Side-chain replacements in a minibinder against adenylate kinase

The target was an adenylate kinase from Eubacteriales, or possibly one domain of that protein.

Target sequence: MNRVIVLGSPGAGKSTFSRALAEITGLPLYHLDMIWHRPDRTNVSREEFDRKLAEILRYDRWIIDGNYNRTIPVRLEKCDTVFLMDFPVEVCLEGAAERVGKKRPDMPWVEQELDAEFEQFIRDFPKDFLPNIREQLAQCGKKVTVFHSRDEADEYLASAGKNCIPCETYRTDKGIKKYENEKKKAP

Starting 64-residue minibinder: QPVVSEEEIKELLRKYRYYKKKGLLKKEIFRAIYDIMPGAGSSRAHFKQAKEVVKRLEELAAKQ

Co-folded model of the target and the binder:
Amino acid sequence: MNRVIVLGSPGAGKSTFSRALAEITGLPLYHLDMIWHRPDRTNVSREEFDRKLAEILRYDRWIIDGNYNRTIPVRLEKCDTVFLMDFPVEVCLEGAAERVGKKRPDMPWVEQELDAEFEQFIRDFPKDFLPNIREQLAQCGKKVTVFHSRDEADEYLASAGKNCIPCETYRTDKGIKKYENEKKKAP
Amino acid sequence: QPVVSEEEIKELLRKYRYYKKKGLLKKEIFRAIYDIMPGAGSSRAHFKQAKEVVKRLEELAAKQ
């Protein structure tokens, strides 16, 4: 795999999966939210976003995480691999709640709340928005892996870590374990 | 600063009016607009942006 897109429900943990995959594969990771949003909570123009996305898509190695439905077709054209995180609503709600008040590498600010309207959007996402995504994936002719649970995604990453260690040391020990071990190391 | 340009809001407004004329429910219109707006991510921030755009379309469509 060289050109990967990661799609999924709100709160599913696309960025967590994408960072873990990047550590294992050595692929450059791009968060679309970090391209669209500015730290002052404004956004770039459509033209600027599309220009930056087009620049990334010219490279032969990347992971791009984020839905950004309007641009899914152009990313599908250029990718070789797709991951879809299609988790149960309650898992997605838990994931969204866990992010409240926490600094994240995939957003330029800290989200302060999970309000009832956004909870309802998460509950409705599998019915209202995933069908269009699934239809595009069924027609894309690319390798698609769909995860229906957190455990499936975790098992995939554990297996990929065993089989996909590059000769160059992109991971100094075990990828995700190294990143988490830095947090767990003695003070 | 608005999520969409003035040119983009004009295009979205034509589509919004078309959907209203066709009898789509408010939720169905939100879904259709969300899929085509410039920044249709899955975060709370994008959900809020999409709501603001649709609210602006509702207000523009209500002007006489």
């Amino acid at each position: 795999m060289n050109r990967v897109i990661v799609l999924g429900s709100p709160g599913a943990g696309k960025s967590t999966f994408s960072r873990a995959l990047a550590e294992i594969t050595g692929l450059p990771l791009y968060h679309l939210d970090m391209i669209w949003h500015r730290p002052d909570r404004t956004n770039v123009s459509r033209e600027e976003f599309d220009r930056k996305l087009a620049e990334i898509l010219r490279y032969d190695r990347w992971i791009i995480d984020g839905n950004y439905n309007r641009t899914i077709p152009v990313r599908l054209e250029k990718c070789d691999t797709v991951f879809l995180m299609d988790f149960p609503v309650e898992v997605c709600l838990e994931g969204a709640a866990e992010r409240v008040g926490k600094k994240r590498p995939d957003m330029p600010w800290v989200e302060q709340e999970l309000d009832a309207e956004f909870e309802q959007f998460i509950r409705d996402f599998p019915k209202d928005f995933l069908p269009n995504i699934r239809e595009q994936l069924a027609q894309c002719g690319k390798k698609v892996t769909v995860f229906h649970s957190r455990d499936e995604a975790d098992e995939y990453l554990a297996s990929a870590g065993k089989n996909c260690i590059p000769c160059e040391t992109y991971r100094t020990d075990k990828g995700i374990k190294k990143y988490e071990n830095e947090k767990k190391k003695a003070p | 600063q608005p999520v969409v340009s003035e040119e983009e809001i004009k295009e979205l407004l034509r589509k919004y009016r078309y959907y209203k004329k066709k009898g789509l429910l408010k939720k169905e219109i939100f879904r259709a607009i969300y899929d085509i707006m410039p920044g249709a991510g899955s975060s709370r921030a994008h959900f809020k942006q999409a709501k603001e755009v649709v609210k602006r379309l509702e207000e523009l469509a209500a002007k006489q």

The site on the target combined aromatic residues, including Trp36, Tyr68, Trp109, Phe118, Phe121 and Phe129, with a series of acidic side chains between Glu111 and Asp128. The binder met it mainly through its second and third helices and the loop joining them, while its first helix reached target Arg46. All structures and binding effects described here were computed rather than measured, and may be mistaken. Each design was made from the running best, initially the starting sequence, and compared with it.

1. The binder received the replacements Ser43→Gly/Phe47→Trp. The predicted outcome for binding was a steep decline. Binder Phe47, in the third helix, had rested against target Glu117, Phe118 and Phe121, whereas Ser43, in the binder's loop, had only grazed the target. The variant could not be placed reliably. The larger indole ring may have crowded its neighbours, or glycine may have loosened the loop.

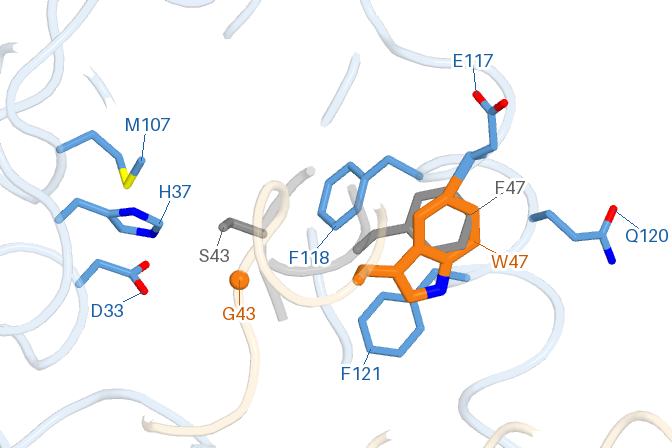
Ser43→Gly/Phe47→Trp, with old side chains in gray, new in orange, and target residues including His37, Phe118 and Phe121 in blue. The close-ups each come from a single predicted structure, whose polar contacts are dashed; only those that persist from model to model count as bonds in the text.

2. Upon Lys27→Asn/Lys48→Ser, the complex was predicted to form far less readily. No dependable bound structure emerged. Binder Lys27, in the second helix, had formed salt bridges with target Asp124 and Asp128, which a short, neutral asparagine cannot reproduce. Because binder Lys48 had no lasting contact, the loss of Lys27 was the likelier cause.

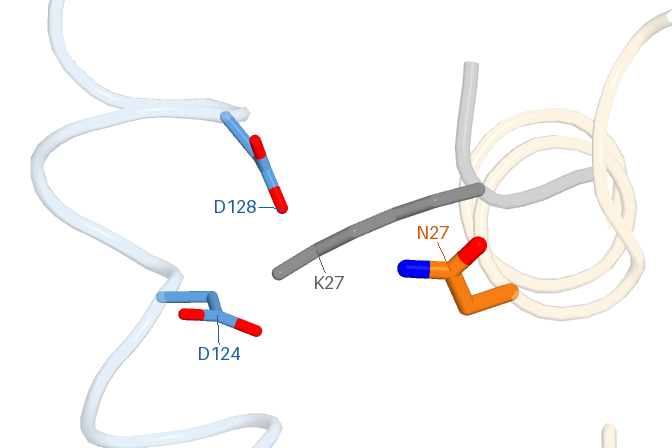
Lys27→Asn beside target Asp124 and Asp128.

3. In silico, the affinity of the Ala40→Ile/Lys48→Asn variant fell far below that of the running best. The loop backbone at binder Ala40 had been hydrogen-bonded to the backbone of target Tyr68 and Asn69. Such a close approach plausibly left no room for a branched isoleucine, although the variant's position on the target was too uncertain to confirm this, and the replacement at 48 may have contributed.

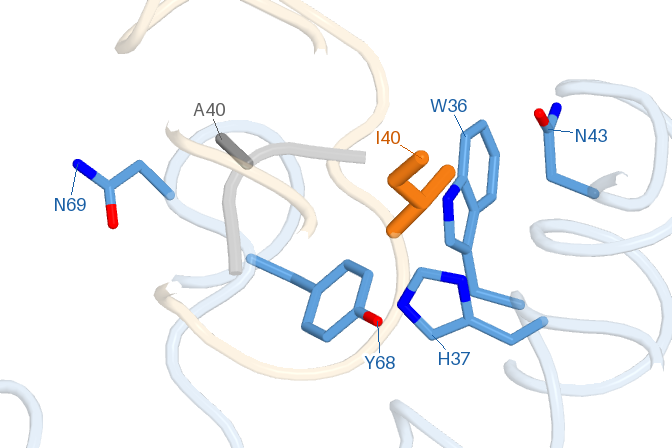
Ala40→Ile, laid onto the earlier design's pose, near target Trp36, Tyr68 and Asn69.

4. Predicted affinity following Arg31→His/Pro38→Ala turned out lower. In the second helix, histidine still lay against target Asp128 and Phe129, but offered Asp128 a hydrogen bond in place of a salt bridge. In the loop, alanine kept proline's contact with target Trp36 and touched Tyr68, but lost the packing against Arg46 and a backbone hydrogen bond to Arg70. Gains elsewhere, including a salt bridge from binder Glu11 to target Arg46, apparently did not compensate.

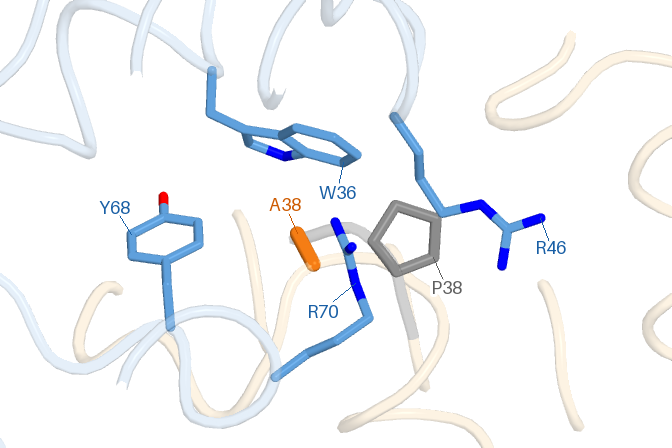
Pro38→Ala among target Trp36, Arg46, Tyr68 and Arg70.

5. The third helix was altered by Phe47→Tyr/Lys51→Arg, and the computed result was a large decline in binding. The variant had no trustworthy placement. Arginine could in principle have preserved the salt bridge from binder Lys51 to target Glu117. Tyrosine seemed the more suspect, since it added a hydroxyl, needing both space and a polar partner, to a ring that had lain against target Phe118 and Phe121.

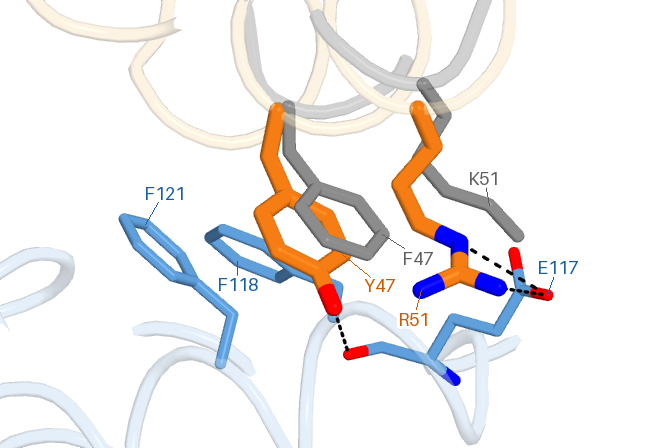
Phe47→Tyr/Lys51→Arg with target Glu117, Phe118 and Phe121.

6. Upon Leu25→Ser/Lys51→Arg, the modelled complex formed more readily, and this design became the running best. Arginine kept lysine's packing and salt bridge with target Glu117, while binder position 25, in a loop, made no persistent contact before or after. Binder Val3 gained a backbone hydrogen bond to target Asn43, but the contacts at the replaced positions did not explain the improvement. The tolerance of arginine here further implicated tyrosine in design 5.

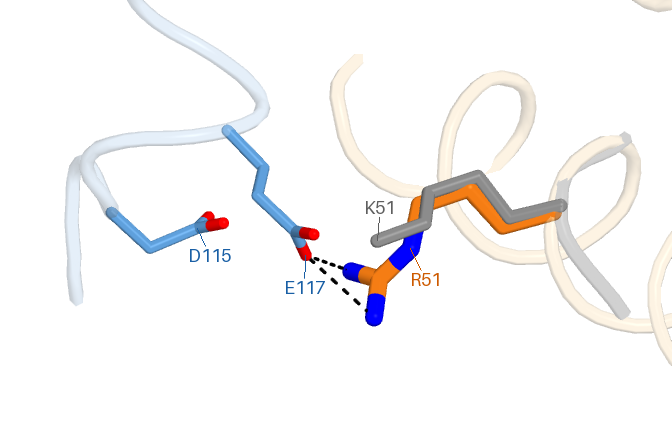
Lys51→Arg near target Asp115 and Glu117.

7. The computed affinity of the Arg31→Tyr/Pro38→Lys variant dropped sharply relative to the running best. Binder Arg31 had lain against target Asp128 and Phe129, and binder Pro38 against target Trp36 and Arg46. With no reliable structure for the variant, two explanations remained open: tyrosine removed a positive charge beside an aspartate, and lysine put a flexible cation, in place of a rigid proline, near target Arg46 and Arg70.

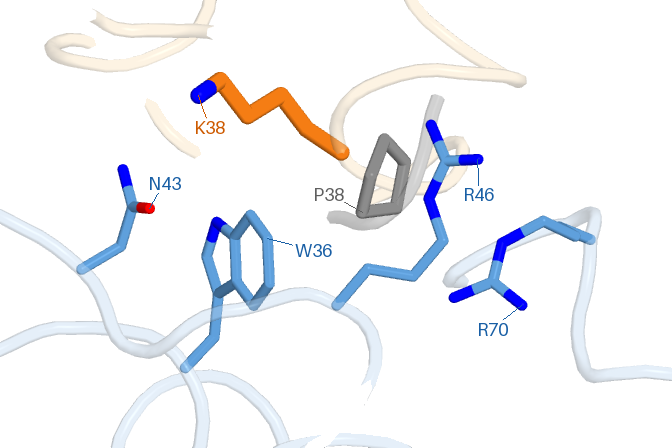
Pro38→Lys with target Trp36, Asn43, Arg46 and Arg70.

8. Following Glu8→Asp/Ala40→Gly, predicted affinity turned out much higher, and both replacements were carried forward. In the first helix, the shorter aspartate kept the salt bridge to target Arg46 and also packed against it, despite lying near the like-charged target Glu47. Glycine kept the backbone hydrogen bond to target Tyr68, but gave up alanine's packing there and the bond to Asn69. Target Arg70 exchanged its hydrogen bond with binder Pro38 for a backbone pairing with binder Asp35. Glycine may have let the loop settle more comfortably, though its effect was not isolated.

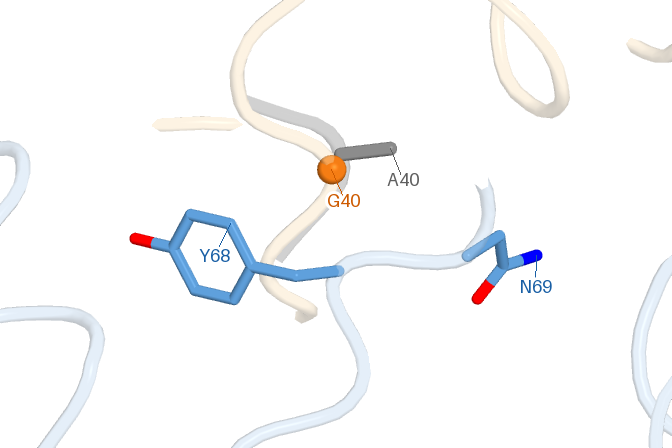
Ala40→Gly beside target Tyr68 and Asn69.

9. The replacements Phe30→Pro/His46→Phe were introduced. The expected outcome for binding was a severe decline, and no credible complex was obtained. Binder Phe30 had contacted target Phe121 and Phe129; proline removed that ring and probably disturbed the second helix, since it lacks a backbone NH. In the third helix, binder His46 had only brushed target Trp36 and His37, but a wholly nonpolar ring there could also have been costly.

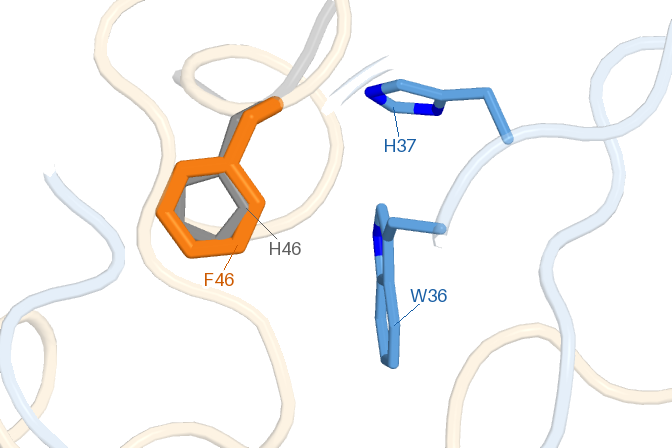
His46→Phe next to target Trp36 and His37.

10. With Asp35→Asn/His46→Asn, the complex was predicted to form more readily, giving a new running best. Binder Asn35, in the second helix, retained the hydrogen bonds to target Asn69 and Arg70 and added packing against Asn132. Binder Asn46 hydrogen-bonded to target His37 and Tyr68, restoring bonds that histidine had made in the starting design but no longer held. The two amides appeared to suit these polar partners, although binder Phe30 lost contact with target Phe121.

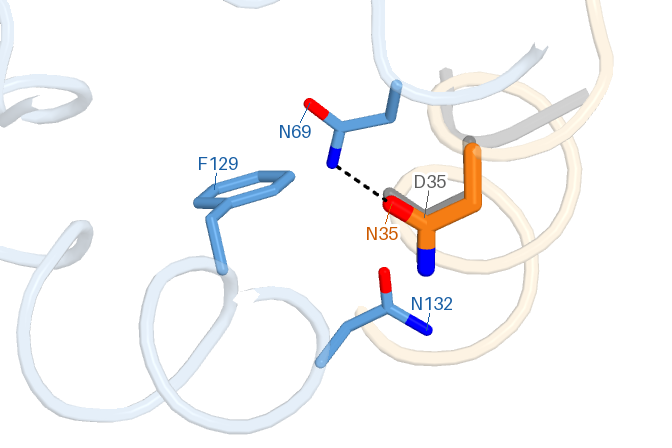
Asp35→Asn with target Asn69, Phe129 and Asn132.

11. In silico, the Val3→Leu/Ala45→Asp variant's affinity declined relative to the running best. Near the binder's N terminus, leucine preserved the backbone hydrogen bond to target Asn43. In the third helix, aspartate kept alanine's contact with target Trp109, hydrogen-bonded to it, and formed a salt bridge with target Arg41. However, binder Arg44 lost its packing and salt bridge with target Glu111, and binder Arg51 its packing against target Glu117. The new carboxylate may have disrupted more than it supplied.

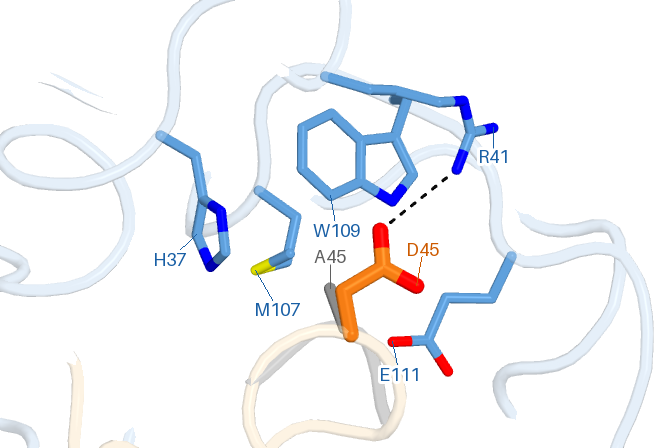
Ala45→Asp near target Arg41, Trp109 and Glu111.

12. Modelled affinity following Lys27→Met/Gly39→Asp turned out far lower. Methionine, similar to lysine in length but uncharged, lost the salt bridges to target Asp124 and Asp128. In the loop, aspartate pressed against target Trp36 and Tyr68, which glycine had only skimmed, probably at the cost of stripping water from its charge. Binder Gln1 and Val3 also lost their contacts. Either replacement could have been responsible, though the result echoed design 2.

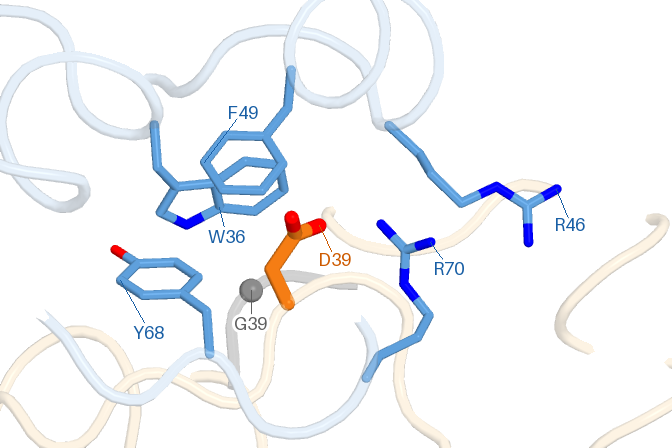
Gly39→Asp among target Trp36, Arg46, Tyr68 and Arg70.

13. The binder was changed by Met37→Phe/Arg51→Glu. Predicted binding was essentially unchanged, so the running best was retained. Loop residue 37 made only glancing contact with target Arg70 in either form. The charge reversal at binder position 51 removed the salt bridge to target Glu117, but binder Lys48 and Arg44 gained a salt bridge and packing, respectively, with target Asp115, and binder Phe30 regained target Phe121. The lost bridge was presumably minor or compensated.

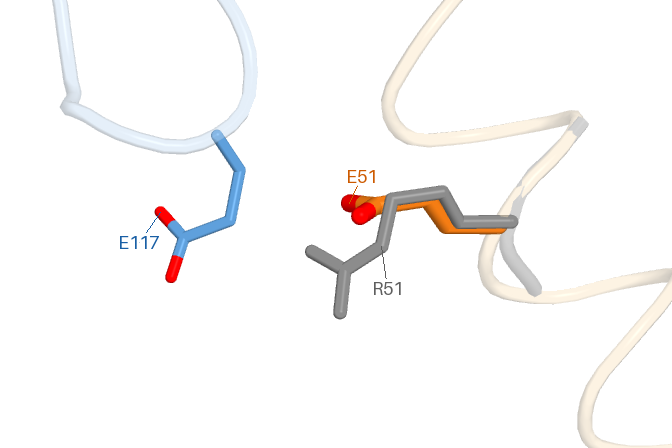
Arg51→Glu beside target Glu117.

14. Upon Phe47→His/Arg51→His, the computed complex formed about as readily, and neither replacement was kept. Binder His47 still lay against target Glu117 and Phe121, though no longer Phe118. Binder His51 had no sustained contact, while binder Arg44 added packing against target Asp115. Histidine, unlike tryptophan or tyrosine, is no larger than phenylalanine, which suggested that ring size mattered at position 47.

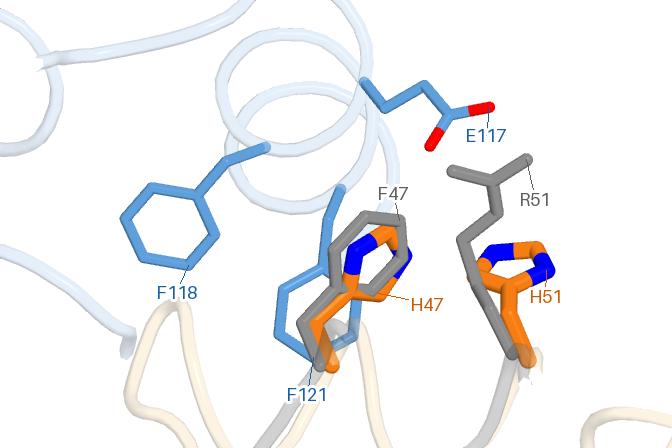
Phe47→His/Arg51→His with target Glu117, Phe118 and Phe121.

15. The predicted affinity of the Gly40→Leu/Ala45→Leu variant fell far short of the running best, and its binding position could not be established. Binder Gly40 had paired with the backbone of target Tyr68, and binder Ala45 had sat against target Trp109. Leucine may have been too bulky at either place, with design 3 pointing to the same limit at position 40.

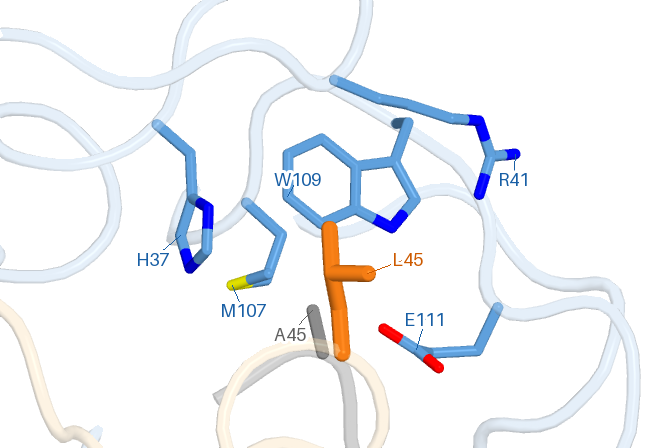
Ala45→Leu near target His37, Met107 and Trp109.

The best design overall was design 10, which carried Glu8→Asp/Leu25→Ser/Asp35→Asn/Ala40→Gly/His46→Asn/Lys51→Arg. Its interface was modelled with confidence, and its predicted binding was far better than that of the starting binder.

Final sequence: QPVVSEEDIKELLRKYRYYKKKGLSKKEIFRAIYNIMPGGGSSRANFKQAREVVKRLEELAAKQ

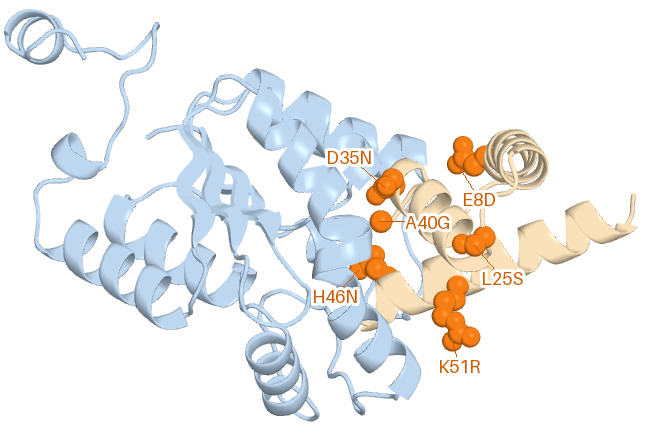
The final complex, with the target in pale blue, the binder in pale orange, and side chains that differ from the start as orange spheres.

Against this target, the predictions favored a binder that laid Phe30, Tyr34 and Phe47 on the surface formed by target Phe118, Phe121 and Phe129, and flanked them with complementary charges. Binder Lys27 paired with target Asp124 and Asp128, binder Arg44 with target Glu111, Glu113 and Asp115, and binder Asp8 with target Arg46. Elsewhere in the binder, they favored arginine at 31, hydrogen-bonding asparagines at 35 and 46, a small alanine at 45, and a compact Pro38–Gly39–Gly40 loop that brought its backbone against target Tyr68. Binder positions 37 and 51 appeared more permissive.

The predictions disfavored designs with bulk at binder position 40, a ring larger than phenylalanine at 47, no positive charge at 27, aspartate at 39 or 45, proline at 30, or replacement of both Arg31 and Pro38. Because the replacements were made in pairs, each of these single-position preferences remained an inference.